Engineer: What is the target?

Analyst: A ferredoxin from Cylindrospermum, one of the iron–sulfur proteins that carry electrons. The binder is a nanobody. All structures here are models, so every effect on binding is a prediction, not a measurement.

Engineer: The target sequence is MGNIKFVKENKEIVAADGANLRLKAIENGIDIYTFLSKMTNCGGYGQCATCVVEIVEGLENLSPRTDVENKKFKKKPENYRLACQTLVNGPVSVVTKP

The starting nanobody is QVQLQESGGGLVQAGGSLRLSCAASGSTFIIYEMGWYRQAPGKEREFVAGILLSGRAGYADSVKGRFTISRDNAKNTVYLQMNSLKPEDTAVYYCAVIAVSRGEEKTPGDNLEYYWGQGTQVTVSS

Co-folded model of the target and the binder:
């Protein structure tokens, strides 16, 4: 069990081990995705990185990057994650829309 | 799958008001964003208004101050209150939803799904 800190939103929530970062963000009112005004531009899986987050503390407490993330983040630091691909197993601090 | 049920369209005189409703139903989804697009004959579909699960709303410039979007999260229902209607607002209005599949927490994936209603006609006569 650990706290997920959403740095920009100044909001901290409690999550059980194995919690999906995207679902916890959405359930707690964190606007991780853009408005519907871009709906026609972002219809495909993996082609729009709308759930991209930066991990500023607690990277070691997250599930490993997936193959989808490795393809997406070839030139990005290892602390960039897709929230939908990330399970939380301990304390973490997260920056949305980095 | 998400099913959308729209209501509230019709014929109204200029200066009048209408309230559109759209209820989303389905199991195992979080309805992240709900909103409205419209399409007049011979024109492209355009964004009207959207509202996030958090309550944050956005509007097209052409409707700001006249239209108000709201949602009831317990019912997964979005409303569009349309005041001071003009003939230029005549269009088919489409409910639009972005749903997030809960999926399995141990099976990562981008589970955004996009749903459109069948549309409801709004006609504003002068």
């Amino acid at each position: 069990m650990g706290n997920i800190k959403f740095v920009k939103e100044n909001k901290e929530i409690v999550a059980a081990d194995g919690a999906n970062l995207r679902l916890k963000a959405i359930e707690n009112g964190i606007d991780i995705y853009t408005f519907l005004s871009k709906m026609t531009n972002c219809g495909g899986y993996g082609q729009c990185a709308t759930c991209v987050v930066e991990i500023v503390e607690g990277l070691e407490n997250l599930s490993p990057r997936t193959d989808v993330e490795n393809k997406k983040f070839k030139k990005k630091p290892e602390n960039y994650r897709l929230a939908c691909q990330t399970l939380v197993n301990g304390p973490v601090s997260v920056v949305t829309k980095p | 799958q998400v099913q959308l049920q729209e209501s509230g369209g019709g014929l109204v005189q200029a200066g009048g008001s209408l309230r559109l409703s759209c209820a989303a139903s389905g199991s195992t989804f979080i309805i992240y964003e709900m909103g409205w697009y419209r399409q007049a004959p011979g024109k492209e579909r355009e964004f009207v208004a959207g509202i996030l699960l958090s309550g944050r709303a956005g509007y097209a410039d052409s409707v700001k101050g006249r239209f108000t979007i709201s949602r009831d999260n317990a019912k997964n229902t979005v409303y569009l209150q349309m005041n001071s209607l003009k003939p230029e607002d005549t269009a088919v209005y489409y409910c639009a939803v972005i749903a997030v599949s809960r999926g399995e927490e141990k099976t990562p994936g981008d589970n955004l799904e996009y749903y459109w209603g069948q549309g409801t006609q709004v006609t504003v006569s002068s």

Where does it sit?

Analyst: Numbering each chain sequentially, without an antibody scheme, it covers the target's R22–E27 helix, the D31–S37 stretch and patches around Y45 and C84. Below, replaced residues are always the binder's, and their contact partners the target's.

Engineer: What does L53→Y/T107→S do?

Analyst: L53 in CDR2 rests on target I26, while T107 in CDR3 has no lasting partner. The design ranks higher and becomes the running best. Y53 spans I26 and E27, plausibly because a ring covers more helix, while S107 stays free. The pose also shifts, so credit is uncertain.

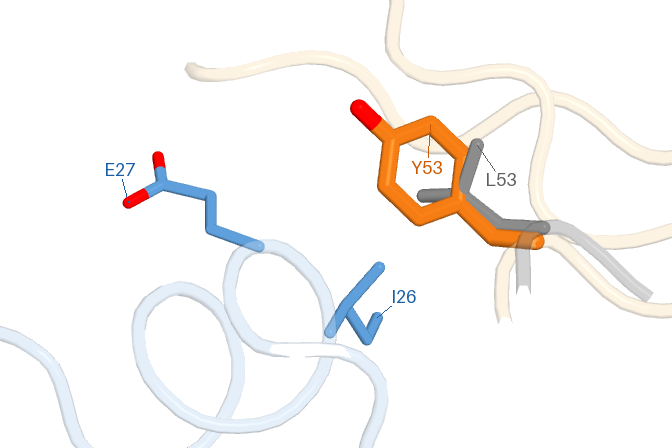
L53→Y beside target I26 and E27, with the old side chain gray, the new one orange and target residues blue. Dashes in these pictures mark polar contacts in a single prediction; some don't hold up in repeat predictions, and the text doesn't count them.

Engineer: Building on that, I30→F/E33→Y?

Analyst: Both are in CDR1. I30 touches target I26 and E27, and E33 hydrogen-bonds to S37 and the backbone of L36 and S37. Predicted affinity falls sharply, and no reliable pose emerges. Tyrosine probably cannot reproduce the carboxylate's bonds, though F30 may contribute.

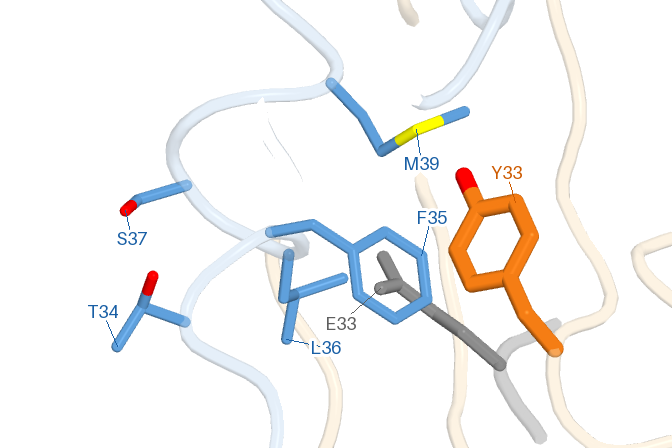
E33→Y near target F35, L36 and S37.

Engineer: And G109→L/Y114→D in CDR3?

Analyst: G109 grazes target G46, and Y114 lies against Y45 and G46. The calculation strongly disfavors this design and leaves its placement uncertain. Leucine may restrict the loop, or aspartate may suit that uncharged patch poorly.

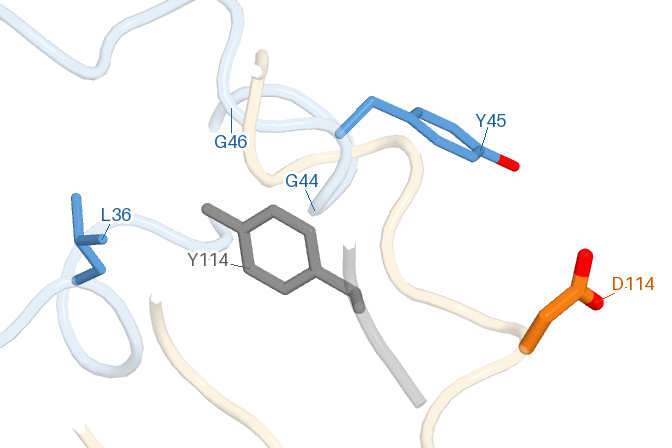
Y114→D near target Y45 and G46.

Engineer: How about E33→D/G58→L?

Analyst: E33 bonds to target L36 and S37, while G58 in CDR2 brushes F35. The design ranks far lower, without a dependable pose. Aspartate keeps the charge but may fall short of the backbone, and leucine could add crowding.

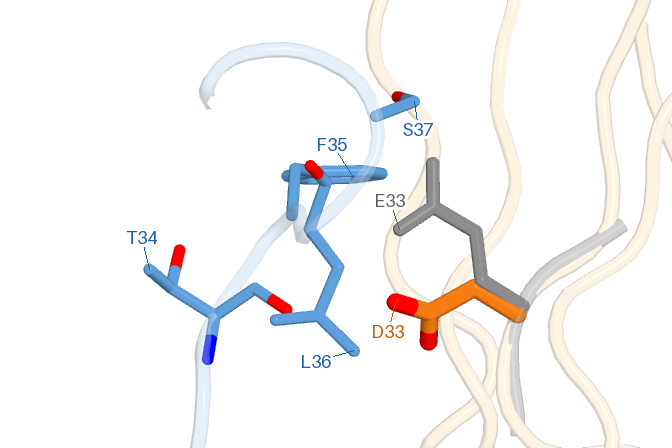
E33→D near target L36 and S37.

Engineer: What about G58→S/Y114→I?

Analyst: G58 has that faint contact with target F35, and Y114 covers Y45 and G46. The pair is predicted to be harmless, leaving the running best in place. S58 meets F35 and hydrogen-bonds to K38, while I114 keeps only Y45. Position 114 apparently can do without a ring, though a gain and a loss might cancel.

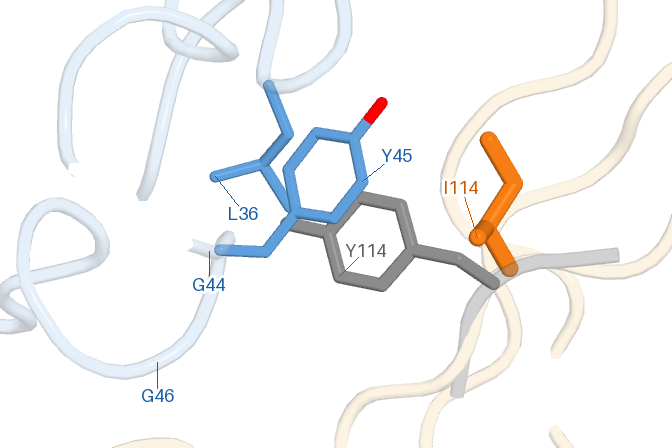
Y114→I beside target Y45 and G46.

Engineer: S54→N/P108→I?

Analyst: S54 in CDR2 touches target G29 and hydrogen-bonds to D31, and P108 in CDR3 skims A49. This is predicted to diminish binding greatly, with no trustworthy pose. Asparagine may fit the serine's spot badly, or the loop may need proline's rigidity.

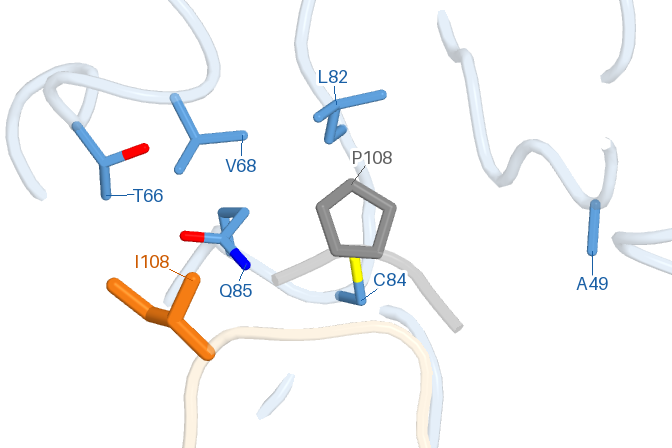
P108→I near target A49, C84 and Q85.

Engineer: What happens with E105→Q/Y114→M?

Analyst: E105 in CDR3 leans on target C84, and Y114 on Y45 and G46. Predicted affinity is essentially unchanged, so neither is kept. Q105 only grazes N20, R22, L23 and C84. M114 holds Y45 through packing and a backbone hydrogen bond, again suggesting that another hydrophobic side chain can serve.

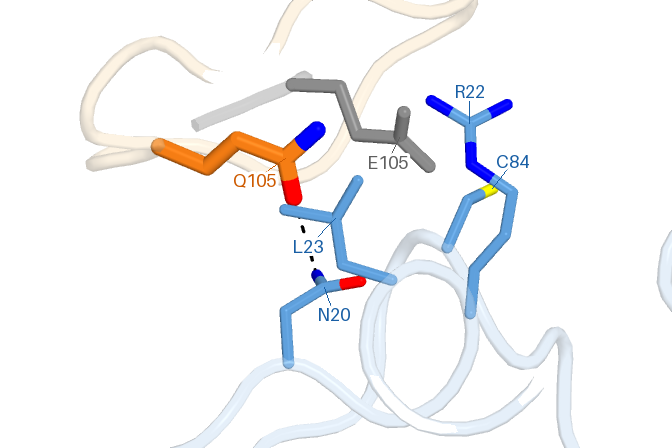
E105→Q near target N20, R22, L23 and C84.

Engineer: And P108→R/L112→R?

Analyst: P108 hardly reaches target A49, while L112 in CDR3 sits against Y33 and L36. The design is heavily disfavored by the calculation, and its pose is unresolved. A charge on that hydrophobic patch is probably costly, as losing proline may be.

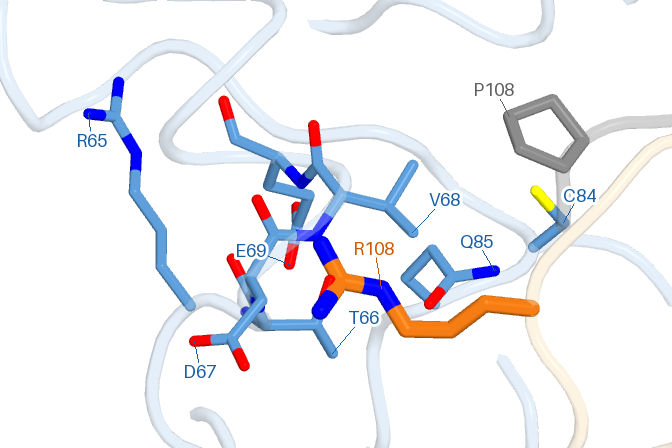
P108→R near target T66, C84 and Q85.

Engineer: What of I30→F/L112→A?

Analyst: I30 contacts target I26 and E27, and L112 contacts Y33 and L36. Predicted affinity drops steeply, with no convincing pose. Alanine could leave a hydrophobic gap, or phenylalanine could crowd the helix.

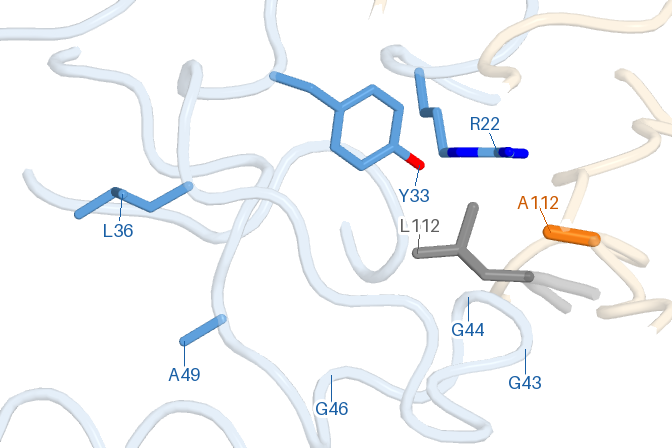
L112→A near target Y33 and L36.

Engineer: E33→V/R102→I?

Analyst: E33 bonds to target L36 and S37, and R102 in CDR3 forms a salt bridge with E27. The pair is predicted to be very harmful, and no clear pose remains. Neither new side chain can make those polar interactions, a likely cause.

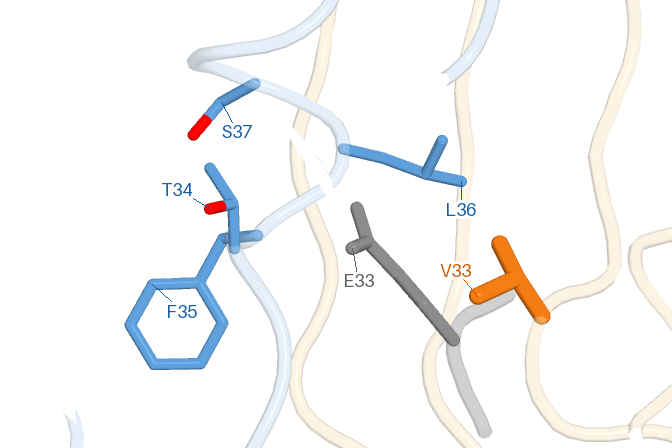
E33→V near target L36 and S37.

Engineer: How does I30→V/L52→V fare?

Analyst: I30 meets the target helix, and L52 in CDR2 lies over D31, T34 and F35. It ranks lower, with its pose in doubt. Each side chain loses a carbon, which may loosen the fit.

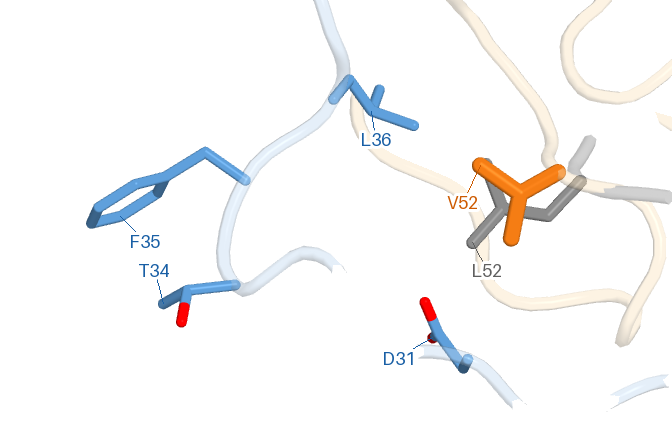
L52→V near target D31, T34 and F35.

Engineer: And G50→A/G58→D?

Analyst: Both CDR2 glycines just brush target F35. The pair is predicted to boost binding and joins the running best. A50 and D58 both settle against F35, and D58 forms a salt bridge with K38. Filling space and pairing charges may each help, but neither replacement is tested alone.

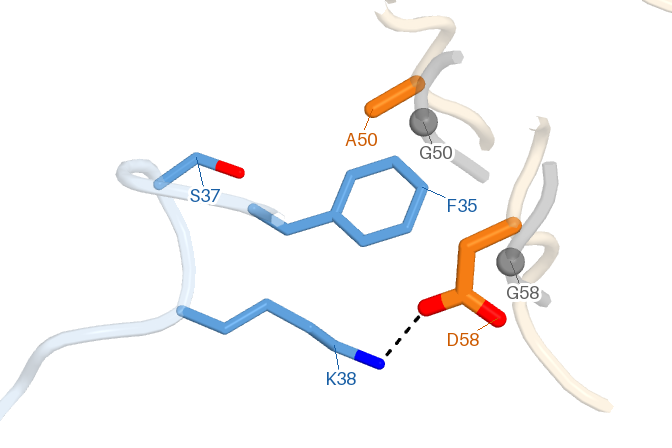
G58→D and G50→A beside target F35, S37 and K38.

Engineer: From there, E33→H/S54→K?

Analyst: E33 still bonds to target L36 and S37, and S54 to D31. The design ranks much lower and lacks a credible pose. Histidine probably cannot match glutamate's bonds, and lysine, though opposite in charge to D31, may be too long.

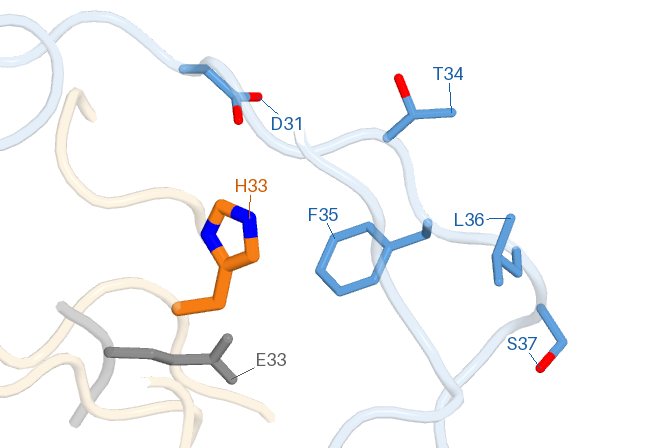
E33→H near target F35, L36 and S37.

Engineer: What about Y32→V/N111→P?

Analyst: Y32 in CDR1 nestles among target I26, Y33, T34 and L36, hydrogen-bonding to the backbone of Y33 and T34. N111 in CDR3 grazes R22. Predicted affinity falls. The pose shifts, V32 keeps only faint contacts, and P111 has no steady partner. Losing tyrosine's ring and hydroxyl is the likelier cause.

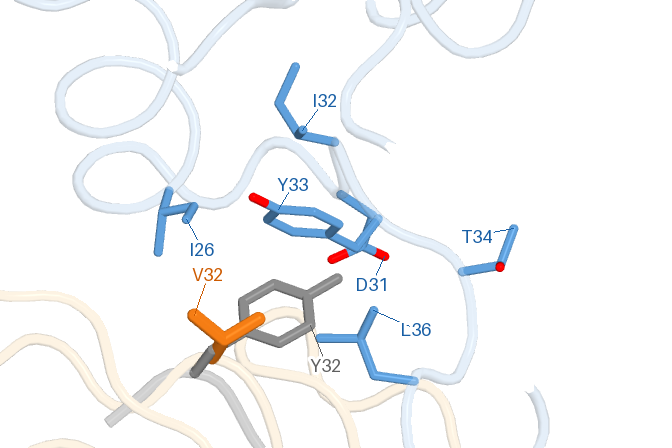
Y32→V near target I26, Y33, T34 and L36.

Engineer: V100→Y/P108→G?

Analyst: V100 in CDR3 rests on target R22 and I26, and P108 now skims Q47. The calculation strongly disfavors the pair. Y100 meets L23 and I26, G108 brushes C84 and Q85, and the shifted binder loses its I30 contact with target I26. The ring may displace the binder, or glycine may slacken the loop.

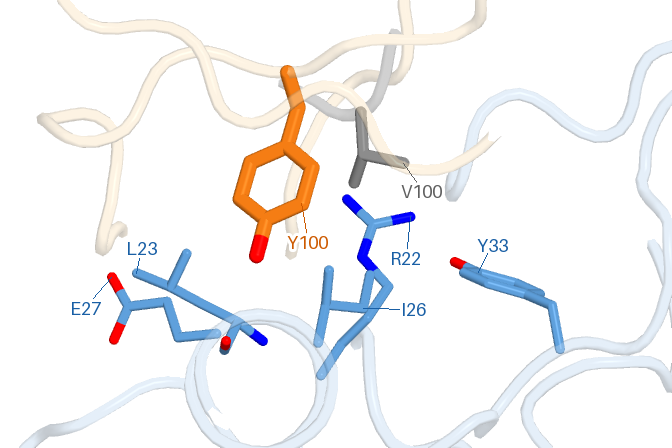
V100→Y beside target R22, L23 and I26.

Engineer: And I98→F/G103→E?

Analyst: In CDR3, I98 touches target L36 and S37, and G103 grazes R22. This is predicted to be helpful, and both enter the running best. The pose shifts, and F98 bridges L36 and Y45. E103 has no lasting contact, so the ring's hydrophobic reach is the more plausible explanation, though it is not isolated.

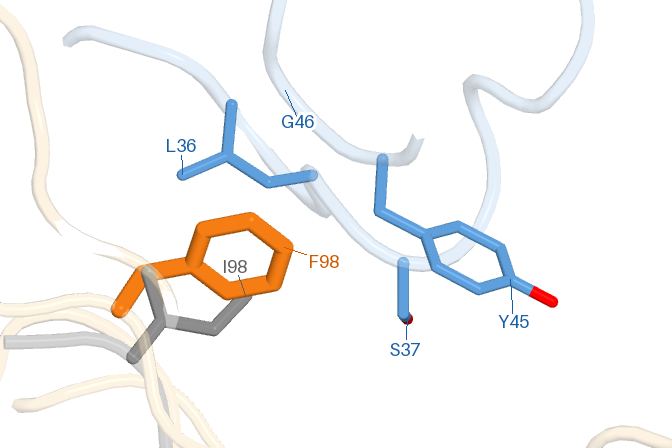
I98→F beside target L36, S37 and Y45.

Engineer: On that design, Y32→T/S54→E?

Analyst: Y32 touches target I26, D31, Y33, T34 and L36, with its bonds to the backbone intact, and S54 bonds to D31. The design ranks far lower. T32 retains only I26. E54 bonds to D31 through its backbone but brings a like charge close. Lost packing and repulsion probably both matter.

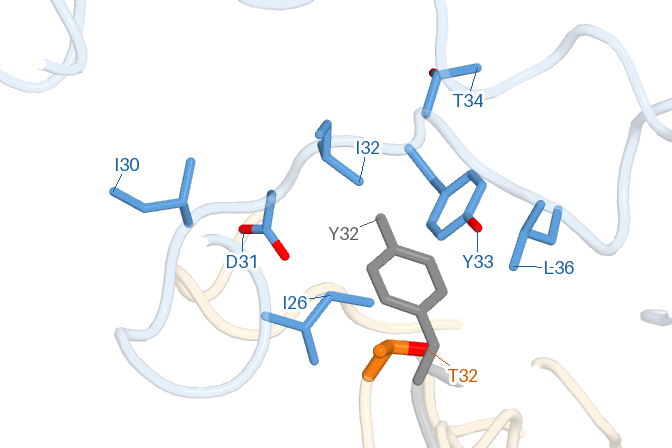
Y32→T near target I26, Y33, T34 and L36.

Engineer: Which design is best overall?

Analyst: The one carrying G50→A/L53→Y/G58→D/I98→F/G103→E/T107→S. It ranks far higher than the start, with moderate confidence in its modeled interface.

Its sequence is QVQLQESGGGLVQAGGSLRLSCAASGSTFIIYEMGWYRQAPGKEREFVAAILYSGRADYADSVKGRFTISRDNAKNTVYLQMNSLKPEDTAVYYCAVFAVSREEEKSPGDNLEYYWGQGTQVTVSS

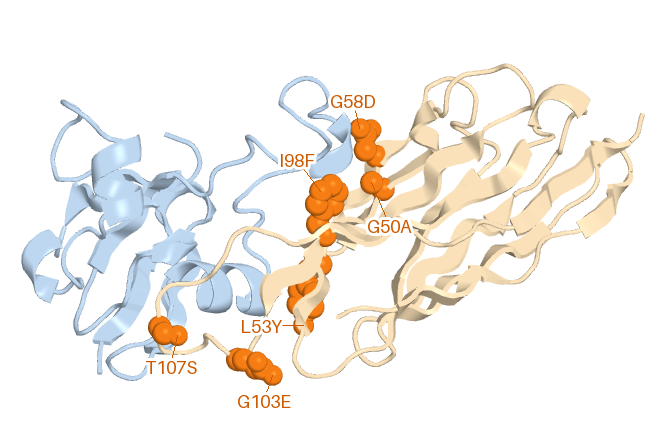
The whole complex, with the target pale blue, the binder pale orange and side chains that differ from the start as orange spheres.

Engineer: So what does this target want from a binder?

Analyst: The predictions favor a CDR1 that grips the target's Y33–S37 backbone, using tyrosine at binder position 32 and glutamate at 33. Around it they favor hydrophobic cover: binder I30 and Y53 on target I26, A50 and L52 on F35, and F98 and L112 on L36. The polar partners they favor are binder S54 for target D31, D58 for K38 and R102 for E27. Binder position 114 tolerates isoleucine or methionine against target Y45.

Since replacements come in pairs, individual blame remains an inference. Still, the predictions argue against replacing binder E33 or P108, shrinking Y32, enlarging S54, making L112 small or charged, and placing an acid beside target D31.